# Redesigning a minibinder for an excalibur calcium-binding domain protein

The target is an excalibur calcium-binding domain-containing protein from Rhodobacterales.

Target sequence: MSKLRIALVSLVGALALSACNTPKALQSRYDTMSTASLWIEHGSTLTEPLALAFVEAELGMRGETSNRSDYIGRRTASAYRQSLYTRSASPVYDRNCSDFPSAAAAQQFFLRSGGPVSDPHGLDRDGDGFACEWGRSVSQWANAGRTRVAREMAAISRPRVTASRTCYTGPRGGRYTITSSGNRNYGGC

Starting binder: MSEEELERKIAARENVLMDLRQIITESGNPNIREWAREELAVRVPDYERFMREYDRLEAARRAA

A model of the two together, with the target as the first chain:
Amino acid sequence: MSKLRIALVSLVGALALSACNTPKALQSRYDTMSTASLWIEHGSTLTEPLALAFVEAELGMRGETSNRSDYIGRRTASAYRQSLYTRSASPVYDRNCSDFPSAAAAQQFFLRSGGPVSDPHGLDRDGDGFACEWGRSVSQWANAGRTRVAREMAAISRPRVTASRTCYTGPRGGRYTITSSGNRNYGGC
Amino acid sequence: MSEEELERKIAARENVLMDLRQIITESGNPNIREWAREELAVRVPDYERFMREYDRLEAARRAA
Repeated sequence: MSKLRIALVSLVGALALSACNTPKALQSRYDTMSTASLWIEHGSTLTEPLALAFVEAELGMRGETSNRSDYIGRRTASAYRQSLYTRSASPVYDRNCSDFPSAAAAQQFFLRSGGPVSDPHGLDRDGDGFACEWGRSVSQWANAGRTRVAREMAAISRPRVTASRTCYTGPRGGRYTITSSGNRNYGGC
Repeated sequence: MSEEELERKIAARENVLMDLRQIITESGNPNIREWAREELAVRVPDYERFMREYDRLEAARRAA
């Protein structure tokens, strides 16, 4: 009676831990998650570093680089070109990075294969935790995201006149649009 | 979801599936090929769900 109950509890516990922690389980979880849910996970400070890496790789696979004030690399781009992981052995297959038509696909396979701690296919030779060209992409997206958010916040604090397709009526009844320089364009209506 | 947004999401998914197919046919590394096969199988049901929504919207438009 007690031995069977202990064995059943241990088996359930082991299966749950395996499913939650394996690279395959993490990748499958995020591959089937909605884009909206991926951005919620990405924005949460409770998301663990490995889970965040899988989330960003999946967003990258989907071509989803930003959402409102959030963007790929917001918390991860600082690792770019940092020697964080020891790399020692040459892989069996050379030039594995060329097998991937996208940097996001390379990163997904890297993480699936035990990255960032393990790199059996030589995809992260500088040891920053980003496979192939993924680190460059993350850095570029983070730079673009930071710049866009700063511009949008500055516009709220000190409103800018932007070009508009809205037609306004002037005091004498003329119809116009507003150019990006703030001038009236009476030919745009 | 707008029809334009749905079309963008479908096209992005098609690009992912085509990339995975390319890996399956061209990679010399059996581990990379096997990973791509597994990823393709996981993603097909998601793509089919988006295609069903597109077909539903197209059918509604033709009925109008």

All structures and binding effects described here are computed predictions, and none has been measured.

## A12L/N31E

Binder Ala12, in helix 1, grazes target Arg62, while Asn31, early in helix 2, rests against target His121. Computed binding goes up, and this candidate becomes the parent. Leu12 lightly touches target Arg62 and Gly63, and Glu31 adds a hydrogen bond to target His121. A carboxylate suits a histidine donor, which may explain the gain, though neither replacement is tested alone.

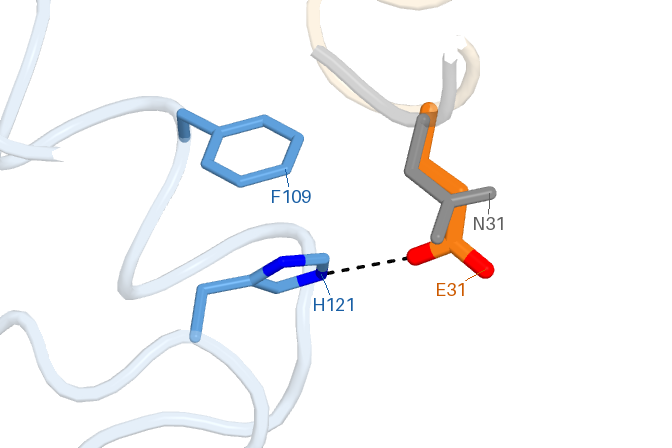
N31E beside target Phe109 and His121, with the old side chain gray, the new one orange and target residues blue. Dashes in these pictures mark polar contacts in a single prediction; the text counts only contacts that most of the models share.

## I32M/E38Q/E39N

In helix 2, Ile32 nestles against target Asn96, Asp99, Phe100 and Phe109. Glu38 forms a salt bridge with target Arg112, and Glu39 lies near the like-charged target Asp31. The candidate comes out far behind in the prediction, with no reliable placement on the target. Losing a branched side chain at the aromatic patch, or the charge that pairs with Arg112, could be responsible.

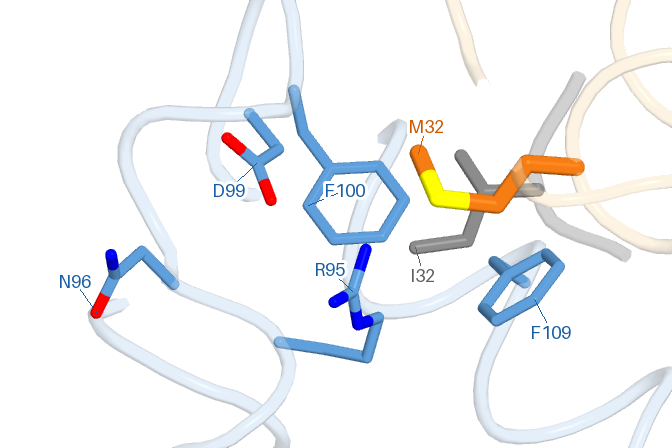
I32M with target Arg95, Asn96, Asp99, Phe100 and Phe109.

## D19A/E31N/I32Q

Asp19 in helix 1 leans on target Pro101, Glu31 hydrogen-bonds to target His121, and Ile32 covers the target's phenylalanines. Computed binding drops sharply, leaving the binder's position uncertain. Asn31 was workable in the starting design, so suspicion falls more on Ala19 and on polar Gln32, a poor match for aromatic rings.

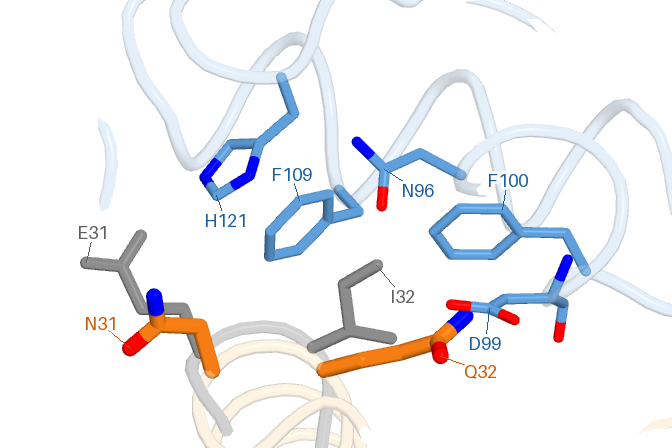
I32Q/E31N overlaid on the parent's pose, near target Phe100, Phe109 and His121.

## E31R/E39L

These replacements remove two acids: Glu31, the partner of target His121, and Glu39, the neighbor of target Asp31. The pair is expected to reduce affinity greatly. No dependable complex emerges. Arginine may be too bulky beside the histidine, or leucine may suit the charged surroundings poorly.

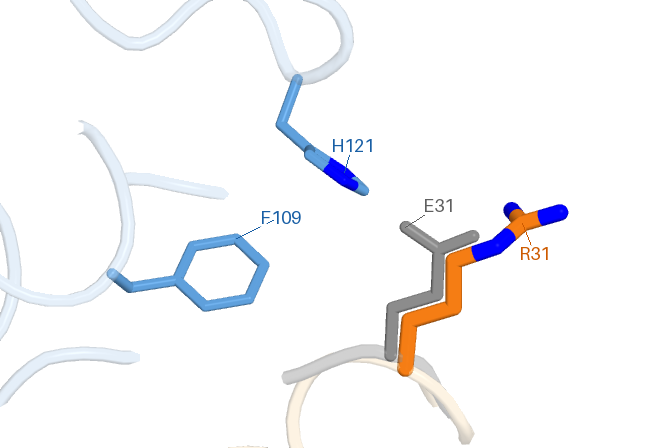
E31R overlaid on the parent's pose, beside target Phe109 and His121.

## R13H/Q22N/E39K

In helix 1, Arg13 sits near the like-charged target Arg62 and Gln22 brushes target Pro101. Glu39 faces target Asp31. In the prediction, this candidate falls well behind. Lys39 does form salt bridges with target Asp31 and Glu58 and a hydrogen bond to target Gln108, but His13 and Asn22 hold no lasting contact. Binder Arg43 already serves those same partners in the parent, so another positive charge may be redundant.

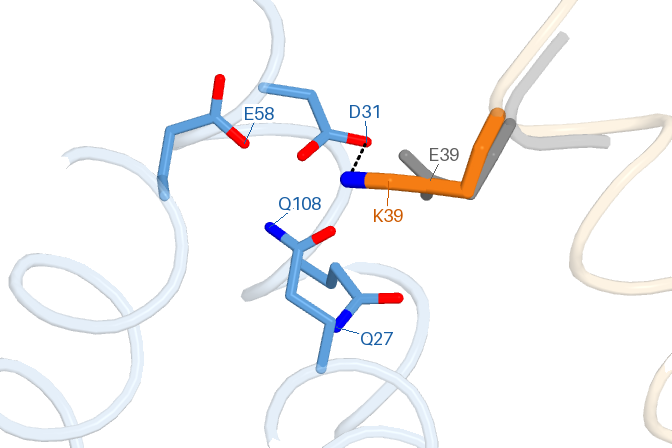
E39K among target Gln27, Asp31, Glu58 and Gln108.

## L12F/V16I/I23N

All three positions line helix 1: Leu12 skims target Arg62 and Gly63, Val16 meets target Met61, and Ile23 lies on target Pro101. Computed binding goes down steeply. The binder settles in a different pose, where none of the new side chains keeps a steady contact. Extra bulk at 12 and 16, or a polar group at 23, may spoil the helix's fit.

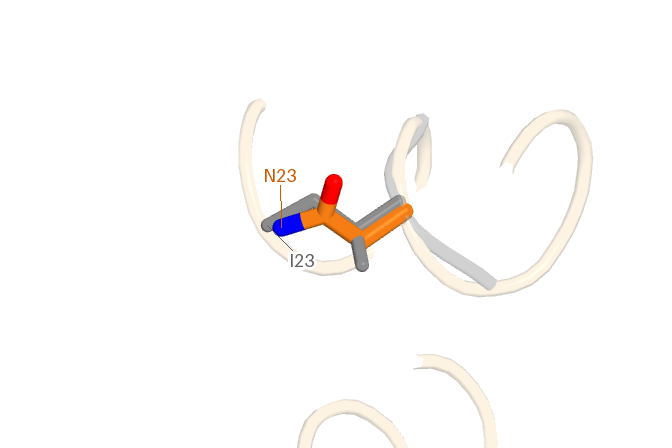
I23N with the parent binder laid onto the candidate's pose, and no target residue near enough to draw.

## I23F/E39I/R43H

Ile23 contacts target Pro101, and Glu39 neighbors target Asp31. Arg43, in helix 2, makes salt bridges with target Asp31 and Glu58, hydrogen-bonds to target Gln108 and rests on target Met61. A large loss of affinity is predicted, and the docking becomes unreliable. Shorter, mostly neutral histidine probably cannot maintain Arg43's network, although the other replacements may contribute.

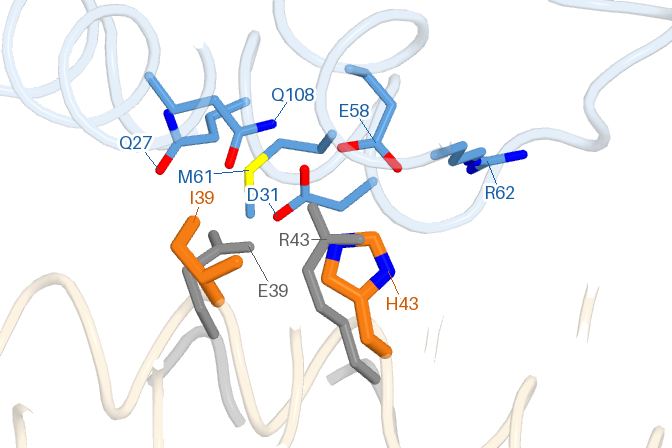
R43H/E39I overlaid on the parent's pose, near target Asp31, Glu58, Met61 and Gln108.

## R8E/E38R/E39V

Arg8 in helix 1 pairs with target Glu64, Glu38 pairs with target Arg112, and Glu39 adjoins target Asp31. Here computed binding falls a long way, with no trustworthy pose. The charge reversals would turn attractions into repulsions on both helices, a plausible cause.

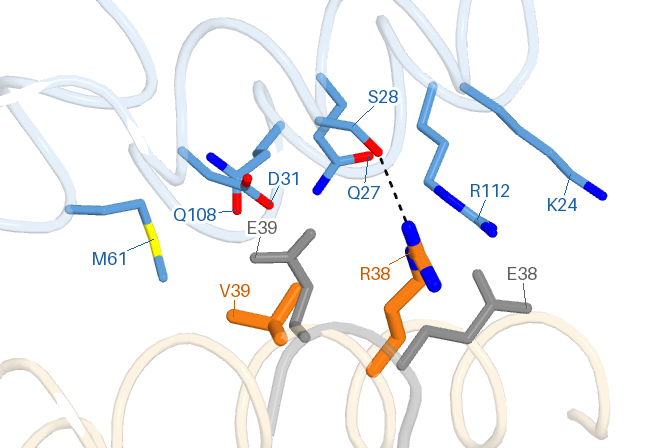
E38R/E39V with nearby target residues, including Gln27, Asp31 and Arg112.

## Q22I/I23N/R43H

Gln22 and Ile23 border target Pro101, while Arg43 bridges target Asp31 and Glu58. These replacements are expected to reduce affinity severely. The binder finds no well-defined position. Asn23 and His43 have each appeared in another weak candidate, suggesting a need for nonpolar packing at 23, positive charge at 43, or both.

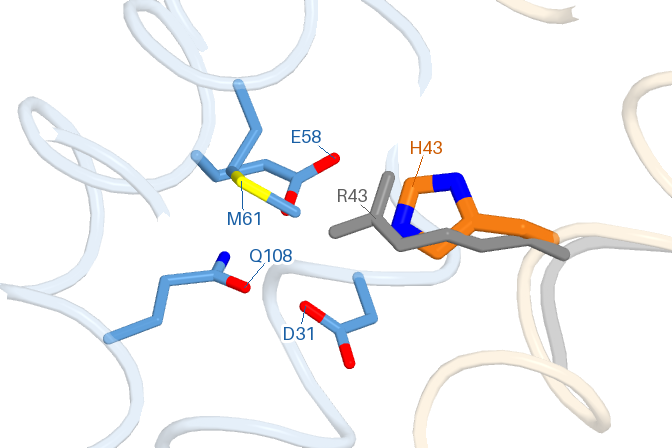
R43H overlaid on the parent's pose, with target Asp31, Glu58, Met61 and Gln108.

## K9L/D19A/I32A

Lys9 in helix 1 forms a salt bridge with target Glu64, Asp19 touches target Pro101, and Ile32 sits against target Phe100 and Phe109. The prediction puts this candidate far behind and cannot place it with confidence. Removing a charge pair while trimming the packing probably leaves too little to hold the binder.

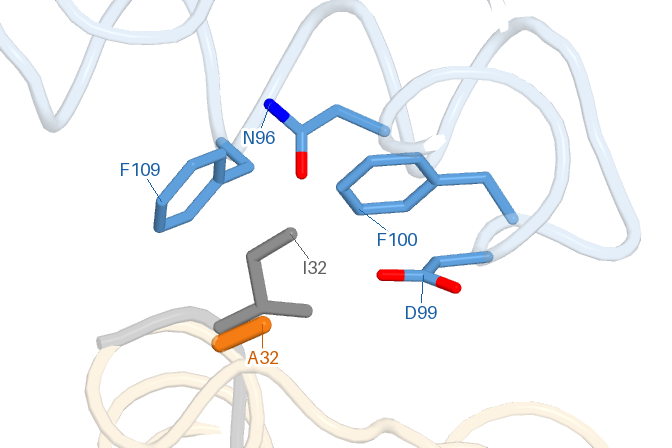
I32A overlaid on the parent's pose, with target Asn96, Asp99, Phe100 and Phe109.

## V16A/V42I/V44I

Val16 lies against target Met61. In helix 2, Val42 grazes target Asp31 and Thr32, and Val44 has no regular target partner. The candidate comes out ahead in the prediction and is the new parent. Ala16 touches Met61 only lightly, and the isoleucines add no contacts, but Leu12 now packs against target Gly63 and Gln22 against target Pro101. The smaller residue at 16 may let helix 1 settle closer.

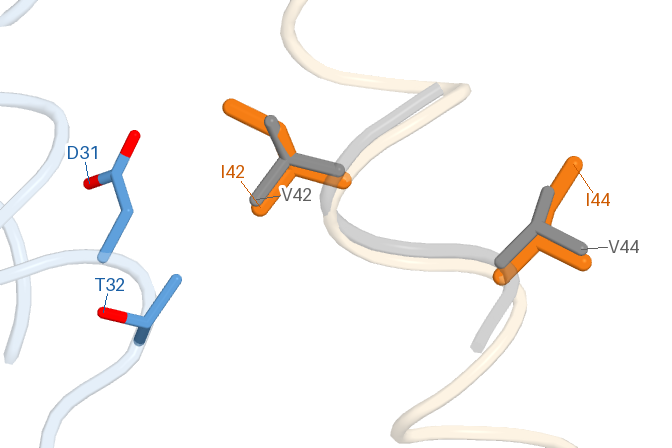
V42I/V44I with target Asp31 and Thr32.

## A11R/A41P/R43K

Ala11 in helix 1 and Ala41 in helix 2 make no sustained target contact. Arg43 engages target Asp31, Glu58, Met61 and Gln108, but also approaches the positive target Arg62. This set is expected to enhance affinity, and all of it is carried forward. Lys43 keeps the favorable partners without the close approach to Arg62, while Arg11 and Pro41 stay clear of the target. Arg13 gains a hydrogen bond to target Thr35 and a salt bridge with target Glu64, which Arg8 releases. Less repulsion may help, though the proline could also reshape helix 2.

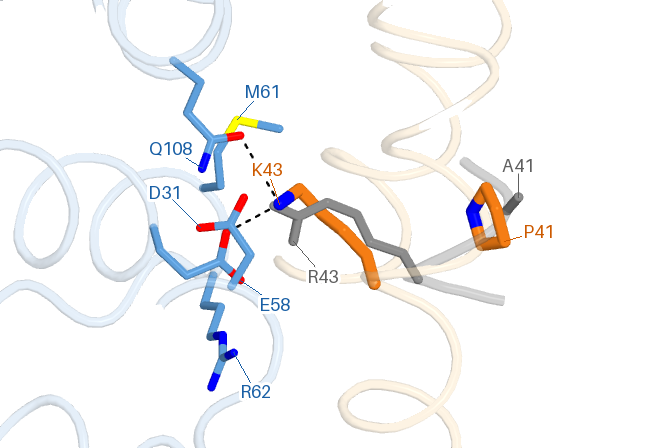
R43K/A41P with target Asp31, Glu58, Met61, Arg62 and Gln108.

## L12A/I23V

Leu12 rests on target Gly63, and Ile23 spans target Phe100 and Pro101. Computed binding is essentially unchanged, so the parent stays. Ala12 makes only glancing contacts, and Val23 retains Pro101. Binder Trp35 picks up target Phe100 and Glu31 reaches target Phe109, perhaps compensating for the smaller side chains.

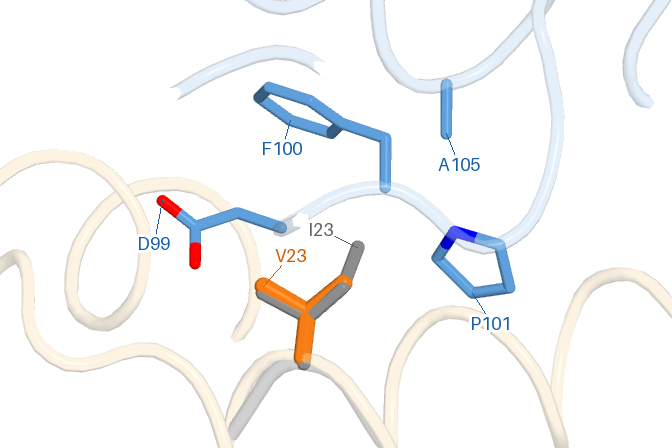
I23V with target Asp99, Phe100, Pro101 and Ala105.

## N29L/E31A/F50L

Asn29, in the loop, brushes target Asn96, Asp99 and His121. Glu31 hydrogen-bonds to that histidine, and Phe50 in helix 2 just reaches target Glu64. The candidate comes out level in the prediction and is not kept. Leu29 now lies against target His121, Ala31 meets target Phe109, and Leu50 has no steady partner. Nonpolar packing seems able to stand in for the hydrogen bond.

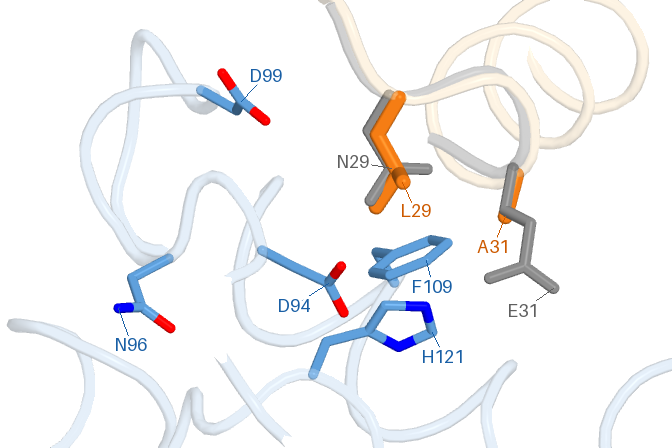
N29L/E31A near target Asn96, Asp99, Phe109 and His121.

## R13K/E31A/K43L

Arg13 contacts target Thr35, Arg62 and Glu64, Glu31 holds target His121, and Lys43 pairs with target Asp31 and Glu58. Computed binding goes down heavily, and no convincing pose remains. Since Ala31 was tolerated alongside Leu29, the likelier cause is an uncharged leucine facing the target's acids, possibly compounded by the shorter Lys13.

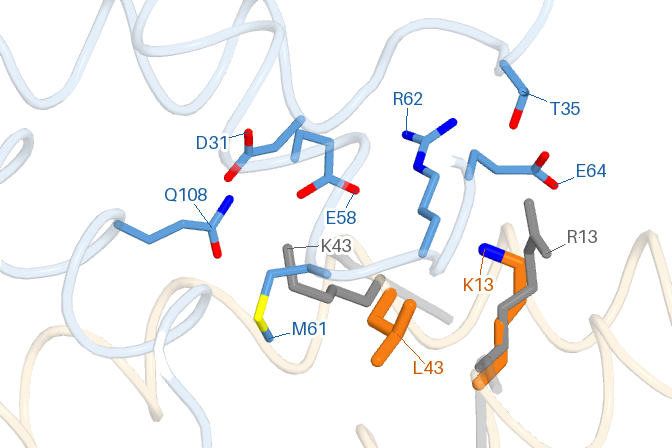
R13K/K43L overlaid on the parent's pose, near target Asp31, Thr35, Glu58 and Glu64.

## I32A/E39M/K43R

Ile32 packs against target Asp99, Phe100 and Phe109. Glu39 sits near target Asp31 and Glu58, both of which pair with Lys43. The candidate trails far behind in the prediction. Ala32 retains only Phe109, and Met39 touches target Gln27. Arg43 lacks the bridge to Asp31 and again approaches target Arg62. Arg13 also loses target Thr35, and Asp46 loses its packing against Arg62. Earlier parents managed with Arg43, so the replacements at 32 and 39 probably carry much of the cost.

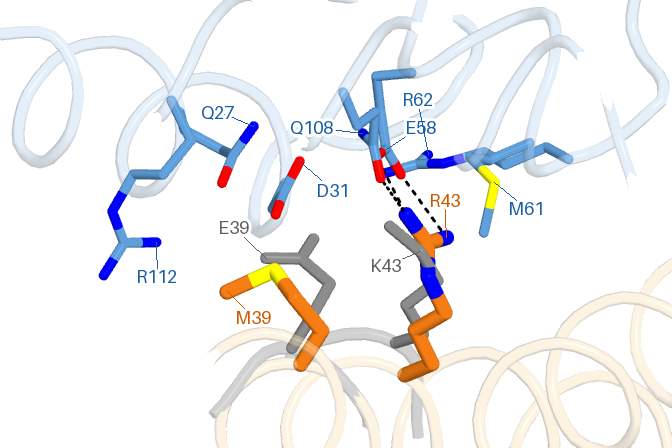
K43R/E39M with nearby target residues, including Gln27, Asp31, Glu58 and Arg62.

## What the predictions favor

The best design comes from the A11R/A41P/R43K candidate and also carries A12L, V16A, N31E, V42I and V44I. Its interface is confidently modelled, and its computed binding is far above that of the start.

Final binder: MSEEELERKIRLRENALMDLRQIITESGNPEIREWAREELPIKIPDYERFMREYDRLEAARRAA

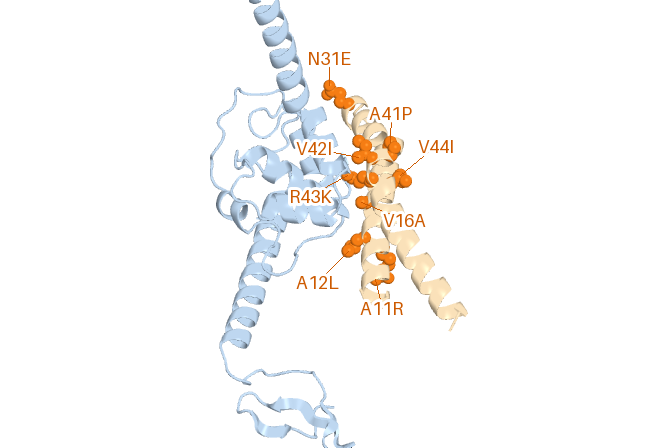
The final complex, with the target pale blue, the binder pale orange and side chains that differ from the start as orange spheres.

The predictions favor nonpolar cover for the target's Phe100, Pro101 and Phe109: isoleucine at binder position 32, and isoleucine or valine at 23. Trp35, never replaced, lies against target Ala105, Gln108, Phe109 and Arg112 and hydrogen-bonds to target Gln27. A small residue at 16 appears to suit target Met61, and target His121 accepts either Glu31 or a nonpolar neighbor at 29.

Around these, the preferred designs match charges. Position 43 is positive, preferably lysine, for target Asp31 and Glu58. Lys9 and Arg13 face target Glu64, Glu38 faces target Arg112, and Asp46 faces target Arg62.

The predictions argue against reversing these charges, neutralizing 43, replacing Ile32, or making 23 polar. Glu39 is also worth keeping despite its acidic neighbors, since every candidate that replaces it fares much worse. Each replacement comes with others, however, so these preferences remain inferences from combinations.